# Variants of an antibody Fv directed at a bacterial DUF86 domain-containing protein

The binder covers a largely helical surface of a bacterial DUF86 domain-containing protein, formed by stretches near both ends of the sequence and a short adjoining loop. The surface includes small nonpolar side chains, glutamates and arginines. All structures and binding outcomes described here are computational predictions, and none comes from an assay.

Target sequence: MTAFDRMLLAEKVAAVERHLSRVESRLPGEPAQFTPGTDSSDAVILHLWQAVQIVIDLALAACIHFKLGTPASYAEAFRLLADDGKLEKELAERLVLAAGFRNAVAHAYERLDMERVYRAARNGPADLRAFLGALAGKVRS

Starting Fv: VH: QVQLQESGPGLVKPSQTLSLTCSFSGFSLSNSYPGIGWIRQPSGKGLEWLAHIYGYNDKFYNPSLKSRLTISKDTSKNQVSLKITSVTAADTAVYFCAHSPSSYLKYEYWGQGTLVTVSS VL: DIQMTQSTSSLSASVGDRVTITCRASQSISFALNWYQQKPGKAVKLLIYYGIVLQSGVPSRFSGSGSGTDYTLTISSLQQEDFATYFCQQAYTSSSTFGQGTKLEIK

The predicted pose of the binder on its target:
């Protein structure tokens, strides 16, 4: 009945994975090498931001699909999905933090805390992938 | 374009150490998550995952073989090596190296494989 | 350790058939599953990742599905070039595991 189906999900999962792969393939092994204003660090930030944005969009679409209402915020979208048993509660709260990173990039790019960005780039992809796996398990083919 | 090529001794005697090298191009192991895995296939049998090394130098091994396996990299030569100690006839196989670009292990590019025979 | 079981070791089919190959994980792997194709003399080829995502350059007749521990590779209309051995692989843990393979043979 909705357009939220297996083909749409497969397209969005592919997009998220493409962005995450570009984050991870460019993230330096040493945190001290992750400095502001380089082509590499800008690419990491951009691709991580894009991956988070797609996950947020999927969460909003999932809330509509599962008839959970229209969330008032990105954070509410993740929490509604957790309350409905579609996500683990701890994962939902880590994804709320990912929405905060996306907002920080959008509003204060030149003042980003590079240590926080490095931690988001290192740890965030696992949570974004966990969201995709959880959502795929709840959408019938 | 990503390319990988395995090289090995061809023939190894029982109880010796098998050394394999994967030479690659088209990506760098100086970044955190690009990595190389080793997979083997005995004649007529399935694929057996052996080990993986990431650019940040974390290494993971097949738990059943871990005591005999060592994976390492030489970033300046674009090479990854695998050593298998105390080999037996059960280690006779085609050995593949393969590249995953991220922490999610999907092996997008594979070498053609190199046959190693363990025989006295 | 996560064991991956492909209960069918070989399967016979004809060109044009719909073919289904199954893979079972010993625990839930949250769609962290890949499918590979192997032909003699050719490099191993990634077909599907995340259980459902078609790798670039792979024909659309290939698709993946599953739930929990049970995963399926489907070829909707078998072509001559699809006769090969197919492997699943779990990518859920740091120590990955392959299934033992399913050989697809011409009938």
């Amino acid at each position: 009945m909705t357009a939220f189906d297996r083909m749409l999900l497969a397209e969005k999962v592919a997009a998220v994975e493409r962005h995450l792969s570009r984050v991870e393939s460019r993230l330096p092994g040493e945190p001290a090498q992750f400095t502001p204003g380089t082509d590499s660090s800008d690419a990491v930030i951009l691709h991580l931001w894009q991956a988070v944005q797609i996950v947020i969009d999927l969460a909003l679409a999932a809330c509509i699909h599962f008839k959970l209402g229209t969330p008032a915020s990105y954070a509410e979208a993740f929490r509604l999905l957790a309350d409905d048993g579609k996500l683990e509660k701890e994962l939902a709260e880590r994804l709320v933090l990912a929405a905060g990173f996306r907002n920080a990039v959008a509003h204060a790019y030149e003042r980003l805390d590079m240590e926080r960005v490095y931690r988001a780039a290192r740890n965030g992809p696992a949570d974004l992938r966990a969201f995709l796996g959880a959502l795929a398990g709840k959408v019938r083919s | 374009q990503v390319q990988l090529q395995e090289s090995g001794p061809g023939l190894v005697k029982p109880s010796q150490t098998l050394s394999l090298t994967c030479s690659f191009s088209g990506f760098s192991l100086s970044n955190s998550y690009p990595g190389i895995g080793w997979i083997r296939q005995p004649s007529g049998k399935g694929l057996e995952w052996l080990a993986h090394i990431y650019g940040y130098n974390d290494k993971f091994y097949n738990p059943s073989l871990k005591s005999r396996l060592t994976i390492s990299k030489d970033t300046s030569k674009n090479q990854v090596s695998l050593k298998i100690t105390s080999v037996t006839a059960a280690d006779t196989a085609v050995y593949f190296c393969a590249h995953s670009p991220s922490s999610y292990l999907k092996y997008e590019y594979w070498g053609q494989g190199t046959l190693v025979t363990v025989s006295s | 350790d996560i064991q991956m079981t492909q209960s069918t070791s070989s399967l016979s089919a004809s060109v044009g058939d719909r073919v289904t190959i199954t893979c079972r994980a010993s625990q839930s792997i949250s769609f962290a599953l890949n499918w590979y194709q192997q032909k003699p003399g050719k490099a191993v080829k990634l077909l599907i990742y995340y259980g459902i995502v078609l790798q670039s350059g792979v024909p659309s007749r290939f698709s993946g599905s599953g739930s929990g521990t049970d995963y399926t590779l489907t070829i909707s209309s078998l072509q001559q070039e699809d006769f090969a051995t197919y492997f699943c692989q779990q990518a859920y843990t740091s120590s990955s595991t392959f299934g033992q393979g399913t050989k697809l043979e011409i009938k």

Binder residues carry the prefix VH or VL, and residues without a prefix belong to the target. Numbering is sequential along each chain and follows no antibody scheme. Each variant is built on the running best, initially the starting Fv, and compared with it.

## 1. VH Tyr56Pro + VH Tyr104Trp

VH Tyr56Pro + VH Tyr104Trp is predicted to give a much worse binder. In the starting Fv, VH Tyr56 in CDR-H2 grazes target Gly29 and Arg122, while VH Tyr104 in CDR-H3 lies against Arg129. The variant cannot be placed reliably on the target. Proline may distort its loop, or tryptophan may fit poorly beside the arginine, but the two effects cannot be separated. Neither mutation is kept.

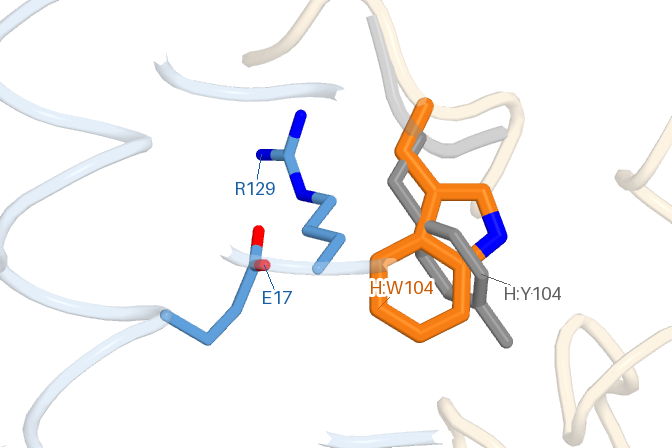
VH Tyr104Trp is shown near target Glu17 and Arg129, with the old side chain in gray, the new one in orange and target residues in blue. The close-ups each come from a single predicted structure, whose polar contacts are dashed; the discussion ignores those that don't recur across predictions.

## 2. VL Val53Phe

With VL Val53Phe, the Fv is predicted to bind less tightly. VL Val53 in CDR-L2 rests on target Val13 and Ala14, a nonpolar patch of helix. The variant's binding geometry is uncertain, but a phenyl ring is plausibly too large for a space that accommodates valine. Valine stays.

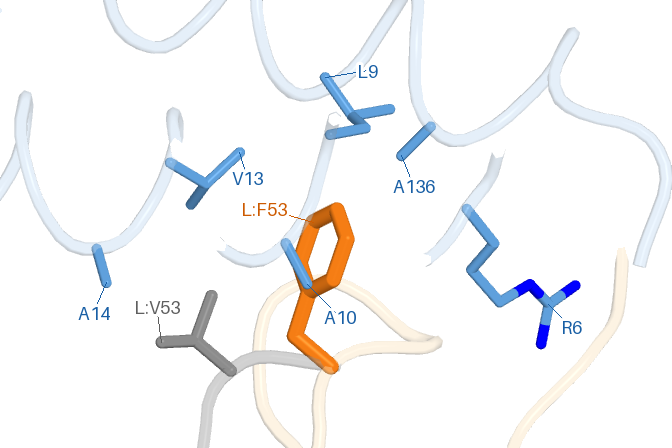
VL Val53Phe is shown with target residues including Ala10, Val13 and Ala14.

## 3. VL Tyr50Arg

The VL Tyr50Arg variant is expected to show far weaker binding than the running best. VL Tyr50 in CDR-L2 contacts target Val13, Glu17 and Arg129 and hydrogen-bonds to the latter two. No dependable complex emerges for the variant. Although arginine could pair with Glu17, it gives up the aromatic surface and brings positive charge near Arg129, which may explain the loss. Tyrosine is retained.

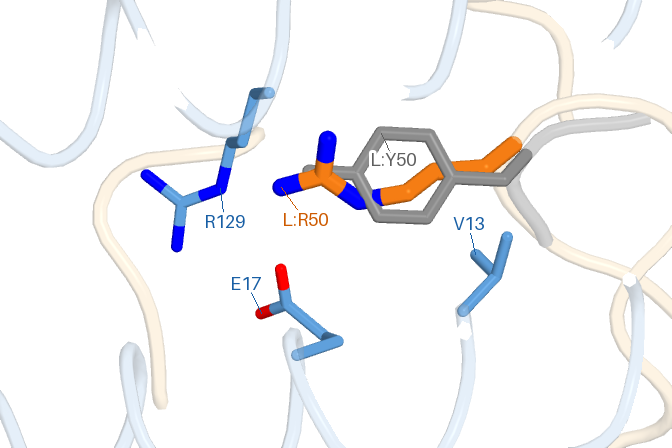
VL Tyr50Arg is overlaid on the earlier design's pose, beside target Val13, Glu17 and Arg129.

## 4. VH Pro34Leu + VL Phe31Val

Modelling indicates that VH Pro34Leu + VL Phe31Val greatly weakens the interface. VH Pro34 in CDR-H1 sits against target Ser25, and VL Phe31 in CDR-L1 covers Ala136 and Gly137. The new contacts cannot be assigned with confidence. Losing proline may loosen CDR-H1, and valine may suit the helix surface poorly, but neither mutation is tested alone. Both are discarded.

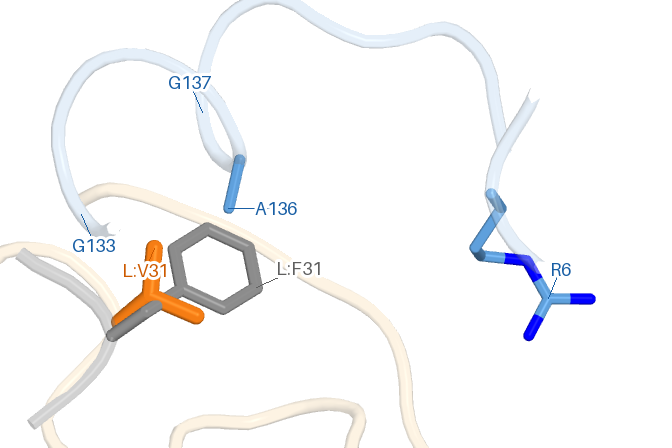
VL Phe31Val is shown with target Arg6, Gly133, Ala136 and Gly137.

## 5. VL Ser30Asn

VL Ser30Asn is predicted to give a better binder. VL Ser30 in CDR-L1 only brushes target Gly133, whereas asparagine settles against it and hydrogen-bonds to the backbone of Ala130 and Ala134. Such small residues leave the helix backbone accessible, and the longer amide side chain probably reaches groups that serine cannot. This variant becomes the running best.

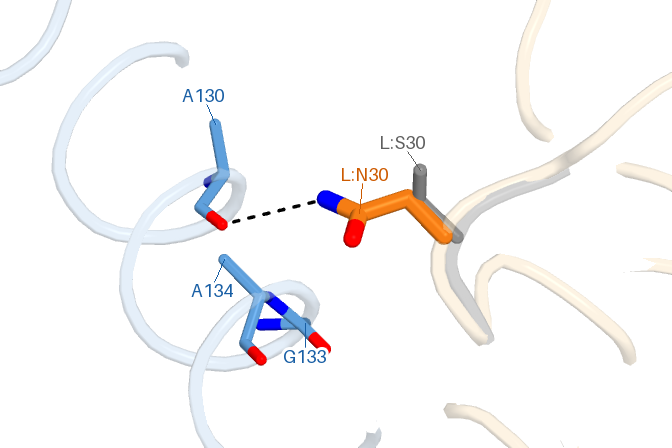
VL Ser30Asn is shown with target Ala130, Gly133 and Ala134.

## 6. VH Tyr33Asp

With VH Tyr33Asp, the modelled Fv appears to bind far less tightly. VH Tyr33 in CDR-H1 lies against target Glu24 and hydrogen-bonds to the backbone of Arg122. The variant has no well-defined placement. Aspartate is probably too short to keep that bond and would put a negative charge beside Glu24. The mutation is dropped.

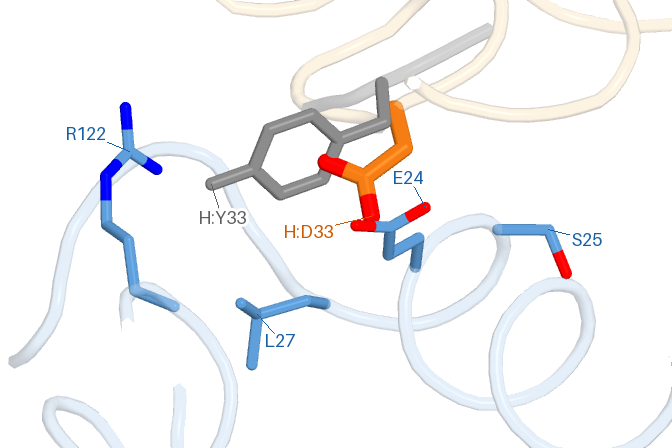
VH Tyr33Asp is overlaid on the earlier design's pose, with target Glu24, Ser25, Leu27 and Arg122.

## 7. VH Lys106Asp

The VH Lys106Asp variant is expected to bind much more weakly than the running best. VH Lys106 in CDR-H3 contacts target Glu17, whose charge it complements. Aspartate would presumably turn that attraction into repulsion, although the predicted complex is too uncertain to show this. Lysine stays.

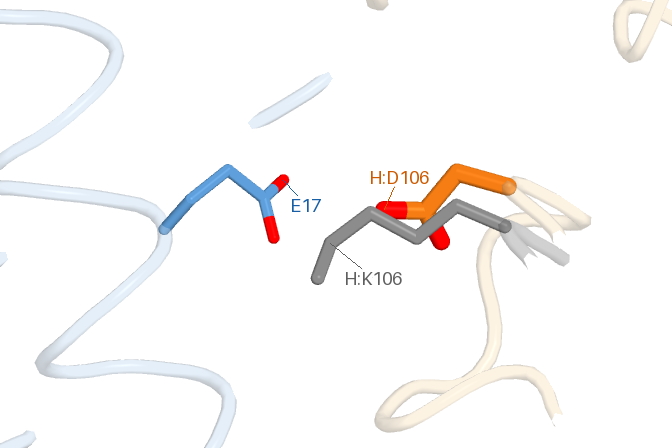
VH Lys106Asp is shown with target Glu17.

## 8. VH Ser32Met

Modelling suggests that VH Ser32Met leaves the interface about as strong as before. In the running best, VH Ser32 in CDR-H1 hydrogen-bonds to target Arg122 and to the backbone of Leu27 and Pro28. Methionine keeps a main-chain bond to Leu27 and replaces the side-chain bonds with packing against Leu27, Gly29 and Arg122. Elsewhere, VL Asn30 loses its bonds to Ala130 and Ala134. The added packing may roughly offset these losses. The running best is unchanged.

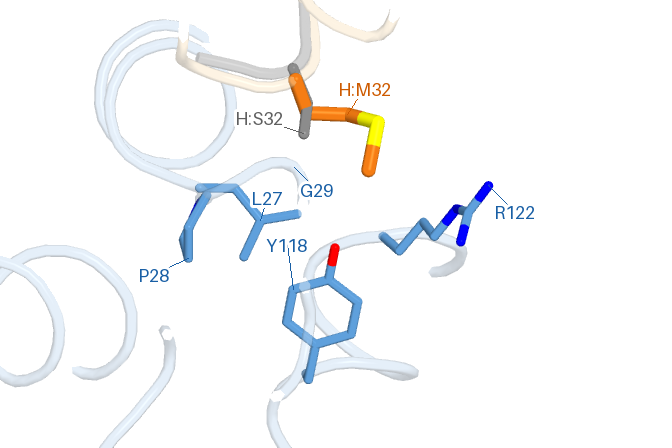
VH Ser32Met is shown with target Leu27, Pro28, Gly29, Tyr118 and Arg122.

## 9. VH Asn31Thr

VH Asn31Thr is computed to give a better binder. At this CDR-H1 position, both residues hydrogen-bond to the backbone of target Ser25 and lie against Ser25 and Arg26 at the end of a helix. The contacts therefore do not explain the gain, though the branched threonine might steady the binder loop. The mutation is carried forward.

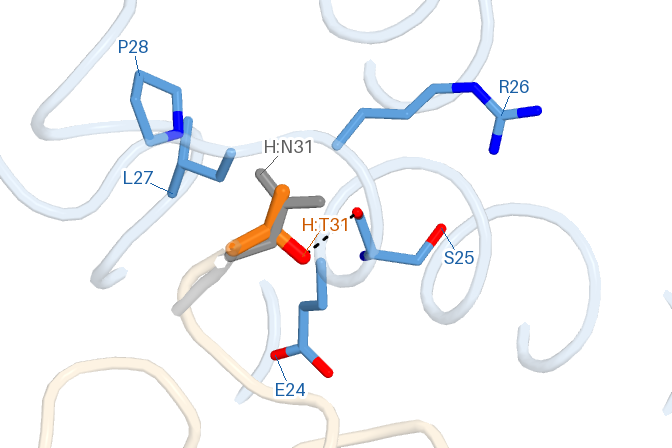
VH Asn31Thr is shown with target residues Glu24 through Pro28.

## 10. VL Phe31Tyr

With VL Phe31Tyr, the Fv is predicted to bind far less tightly. The phenylalanine covers target Ala136 and Gly137, whereas tyrosine contacts Gly133 and Ala136. VH Ser32 also loses its hydrogen bond to Arg122. The added hydroxyl may force the ring to move against a closely approaching helix, but these modest changes do not fully explain so large a loss. The mutation is not kept.

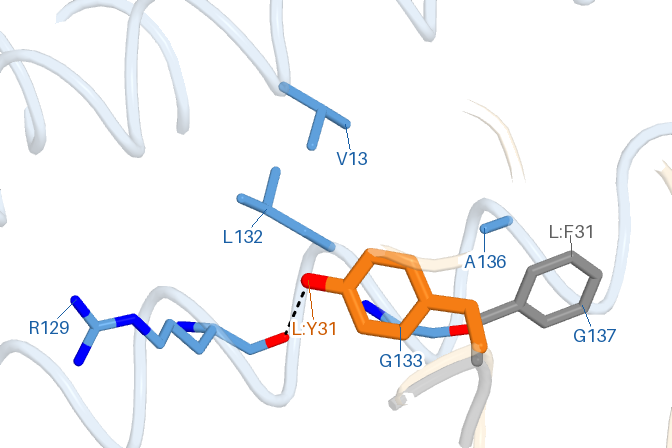
VL Phe31Tyr is shown with target residues including Gly133, Ala136 and Gly137.

## 11. VL Ile52Gln

The VL Ile52Gln variant is expected to show much weaker binding than the running best. VL Ile52 in CDR-L2 nestles against target Arg6, Leu9 and Ala10. No trustworthy arrangement is found for the variant. Glutamine would replace a branched hydrocarbon with a flexible polar group, probably a poor match for the leucine and alanine. Isoleucine is retained.

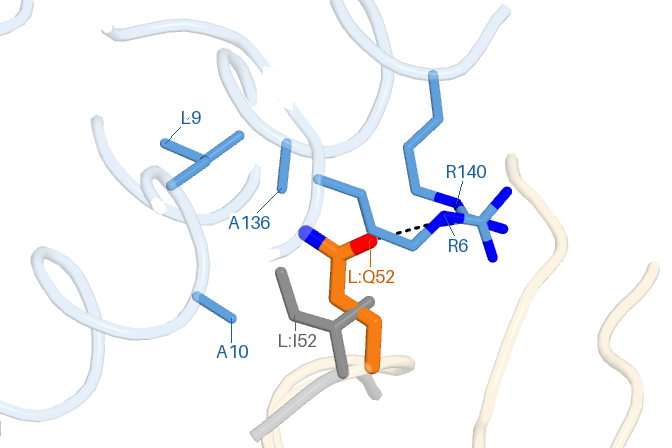
VL Ile52Gln is shown with target Arg6, Leu9, Ala10, Ala136 and Arg140.

## 12. VL Phe31Asn

Modelling indicates that VL Phe31Asn greatly strengthens the interface. Contact moves from target Ala136 and Gly137 to Gly133 and Ala136. Elsewhere, VL Tyr50 gains contact with Leu132, VL Ile52 exchanges Arg6 for Ala136, and VH Ser102 meets Glu24.

Tyrosine at VL position 31 touches the same target residues as asparagine with the opposite outcome, so those contacts alone cannot be the reason. A compact polar side chain may instead let the neighbouring loops seat more closely. Valine is also small, but its pairing with a second mutation in variant 4 leaves open whether size alone suffices. This variant becomes the running best.

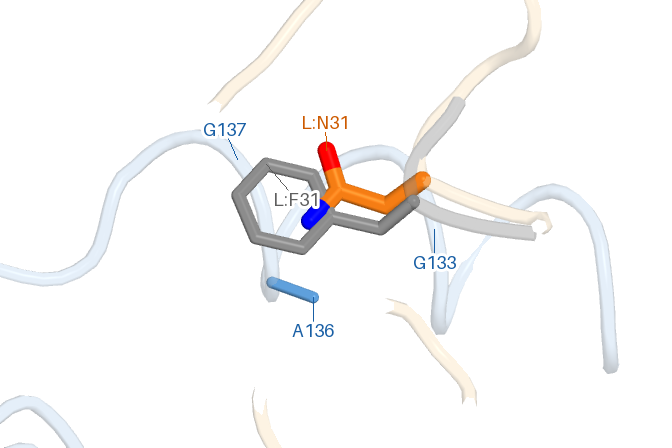
VL Phe31Asn is shown with target Gly133, Ala136 and Gly137.

## 13. VH Tyr33Gly + VH Tyr54Arg

VH Tyr33Gly + VH Tyr54Arg is predicted to give a better binder. VH Tyr33 lies against target Glu24 and Arg122 and bonds to the latter's backbone, whereas glycine forms a main-chain hydrogen bond with Glu24. VH Thr31 and VH Ser32 also gain bonds to the Glu24 backbone, and VH Thr31 reaches Leu27. In exchange, VH Ser32 loses its bonds to Arg122 and to the backbone of Leu27 and Pro28. VH position 54 in CDR-H2 makes no persistent target contact with either side chain.

Glycine may let CDR-H1 settle against the helix without the charge that aspartate introduces in variant 6. An indirect contribution from the arginine is also possible, so neither mutation can be credited alone. Both are carried forward.

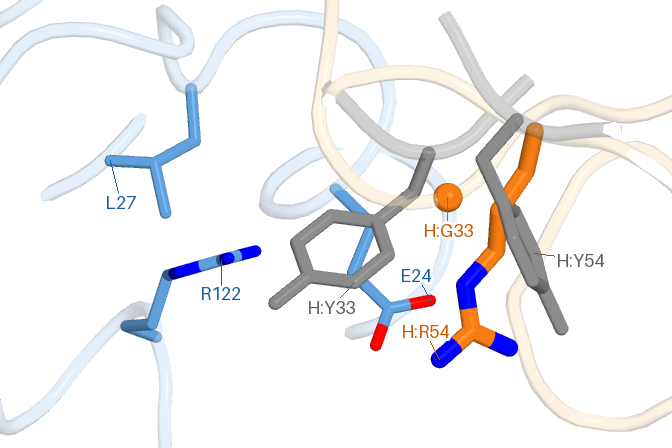
VH Tyr33Gly + VH Tyr54Arg is shown with target Glu24, Leu27 and Arg122.

## 14. VH Ser30Arg

With VH Ser30Arg, the modelled Fv appears to bind about as tightly as before. VH Ser30 in CDR-H1 skims target Gly29, and arginine makes only glancing contact with Leu27 and Gly29. The position seems too peripheral for either side chain to contribute much. Serine stays.

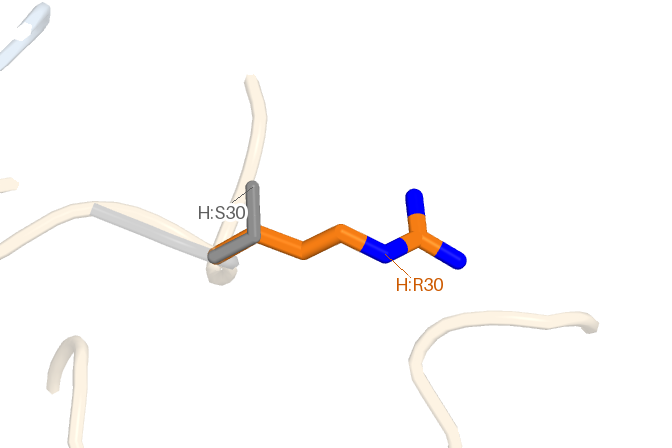
VH Ser30Arg is shown with no target residue near enough to be drawn.

## 15. VH Ser102Trp

The VH Ser102Trp variant is expected to bind far more weakly than the running best. VH Ser102 in CDR-H3 hydrogen-bonds to target Glu17 and Arg129 and sits against Ser21. Tryptophan instead lies on Val13, Ala14 and Glu17, and the Fv shifts. VH Thr31 loses its bonds to the backbone of Glu24 and Ser25, along with its packing against Ser25. The indole probably cannot fit the small polar site and displaces the binder. The mutation is discarded.

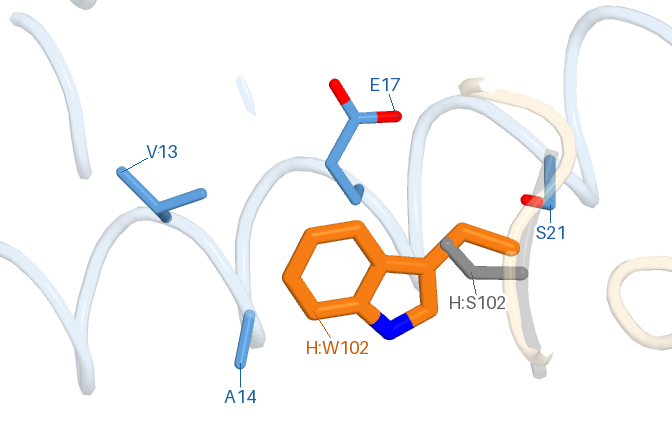
VH Ser102Trp is shown with the old binder overlaid on the new pose, beside target Val13, Ala14, Glu17 and Ser21.

## 16. VH Pro34Ala + VL Tyr50Lys

Modelling suggests that VH Pro34Ala + VL Tyr50Lys severely weakens the interface. VH Pro34 rests on target Ser25, while VL Tyr50 contacts Val13, Glu17 and Leu132 and hydrogen-bonds to Glu17. The variant's position on the target is unresolved. As in variant 3, a flexible cation may be a poor substitute for the ring, though losing proline could also contribute. Neither mutation is kept.

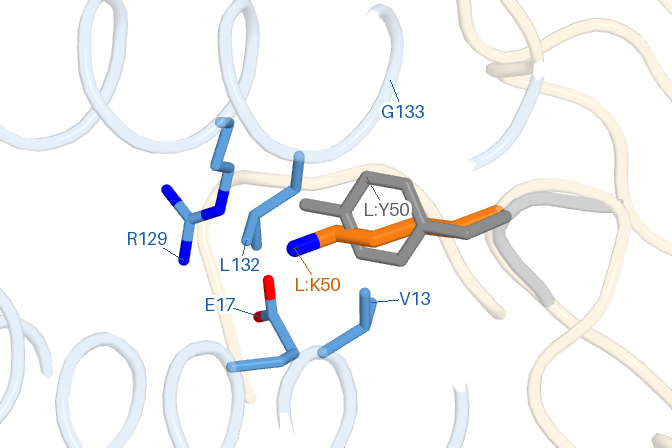
VL Tyr50Lys is overlaid on the earlier design's pose, with target residues including Val13, Glu17, Arg129 and Leu132.

## The best design and what the predictions favor

The best design overall is variant 13, which carries VH Asn31Thr + VH Tyr33Gly + VH Tyr54Arg + VL Ser30Asn + VL Phe31Asn. It is predicted to bind far better than the starting Fv, and its interface is modelled with confidence.

Final Fv: VH: QVQLQESGPGLVKPSQTLSLTCSFSGFSLSTSGPGIGWIRQPSGKGLEWLAHIRGYNDKFYNPSLKSRLTISKDTSKNQVSLKITSVTAADTAVYFCAHSPSSYLKYEYWGQGTLVTVSS VL: DIQMTQSTSSLSASVGDRVTITCRASQSINNALNWYQQKPGKAVKLLIYYGIVLQSGVPSRFSGSGSGTDYTLTISSLQQEDFATYFCQQAYTSSSTFGQGTKLEIK

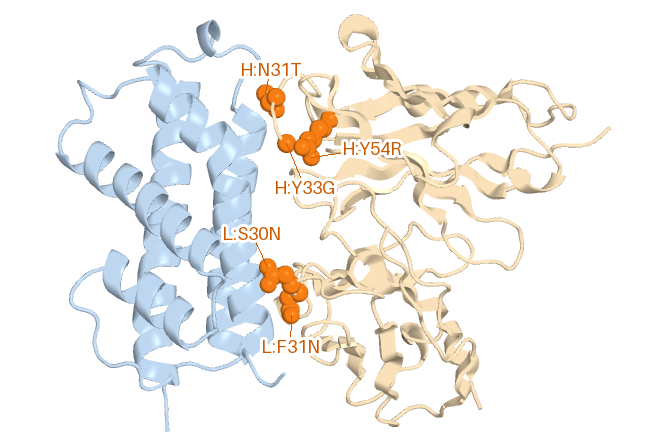
The final complex is shown with the target in pale blue, the binder in pale orange and side chains that differ from the start as orange spheres.

At the charged centre of the site, formed by target Glu17, Glu24 and Arg129, the predictions favor small hydrogen-bonding residues flanked by aromatics. VH Ser102 and VH Ser103 supply hydrogen bonds, VL Tyr50 and VH Tyr104 supply rings, and VH Lys106 complements Glu17. The nonpolar patch of Leu9, Ala10, Val13 and Ala14 is best served by the branched aliphatic VL Ile52 and VL Val53.

Where the target backbone is accessible, the predictions favor compact residues. Asparagines at VL positions 30 and 31 suit the helix around Gly133. VH Thr31, VH Ser32 and VH Gly33 bond to the backbone around Glu24, with VH Pro34 alongside, although the glycine is tested only together with VH Arg54.

The predictions disfavor bulky rings at VH 102, VL 31 and VL 53, negative charge at VH 33 and VH 106, positive charge at VL 50, and a polar side chain at VL 52.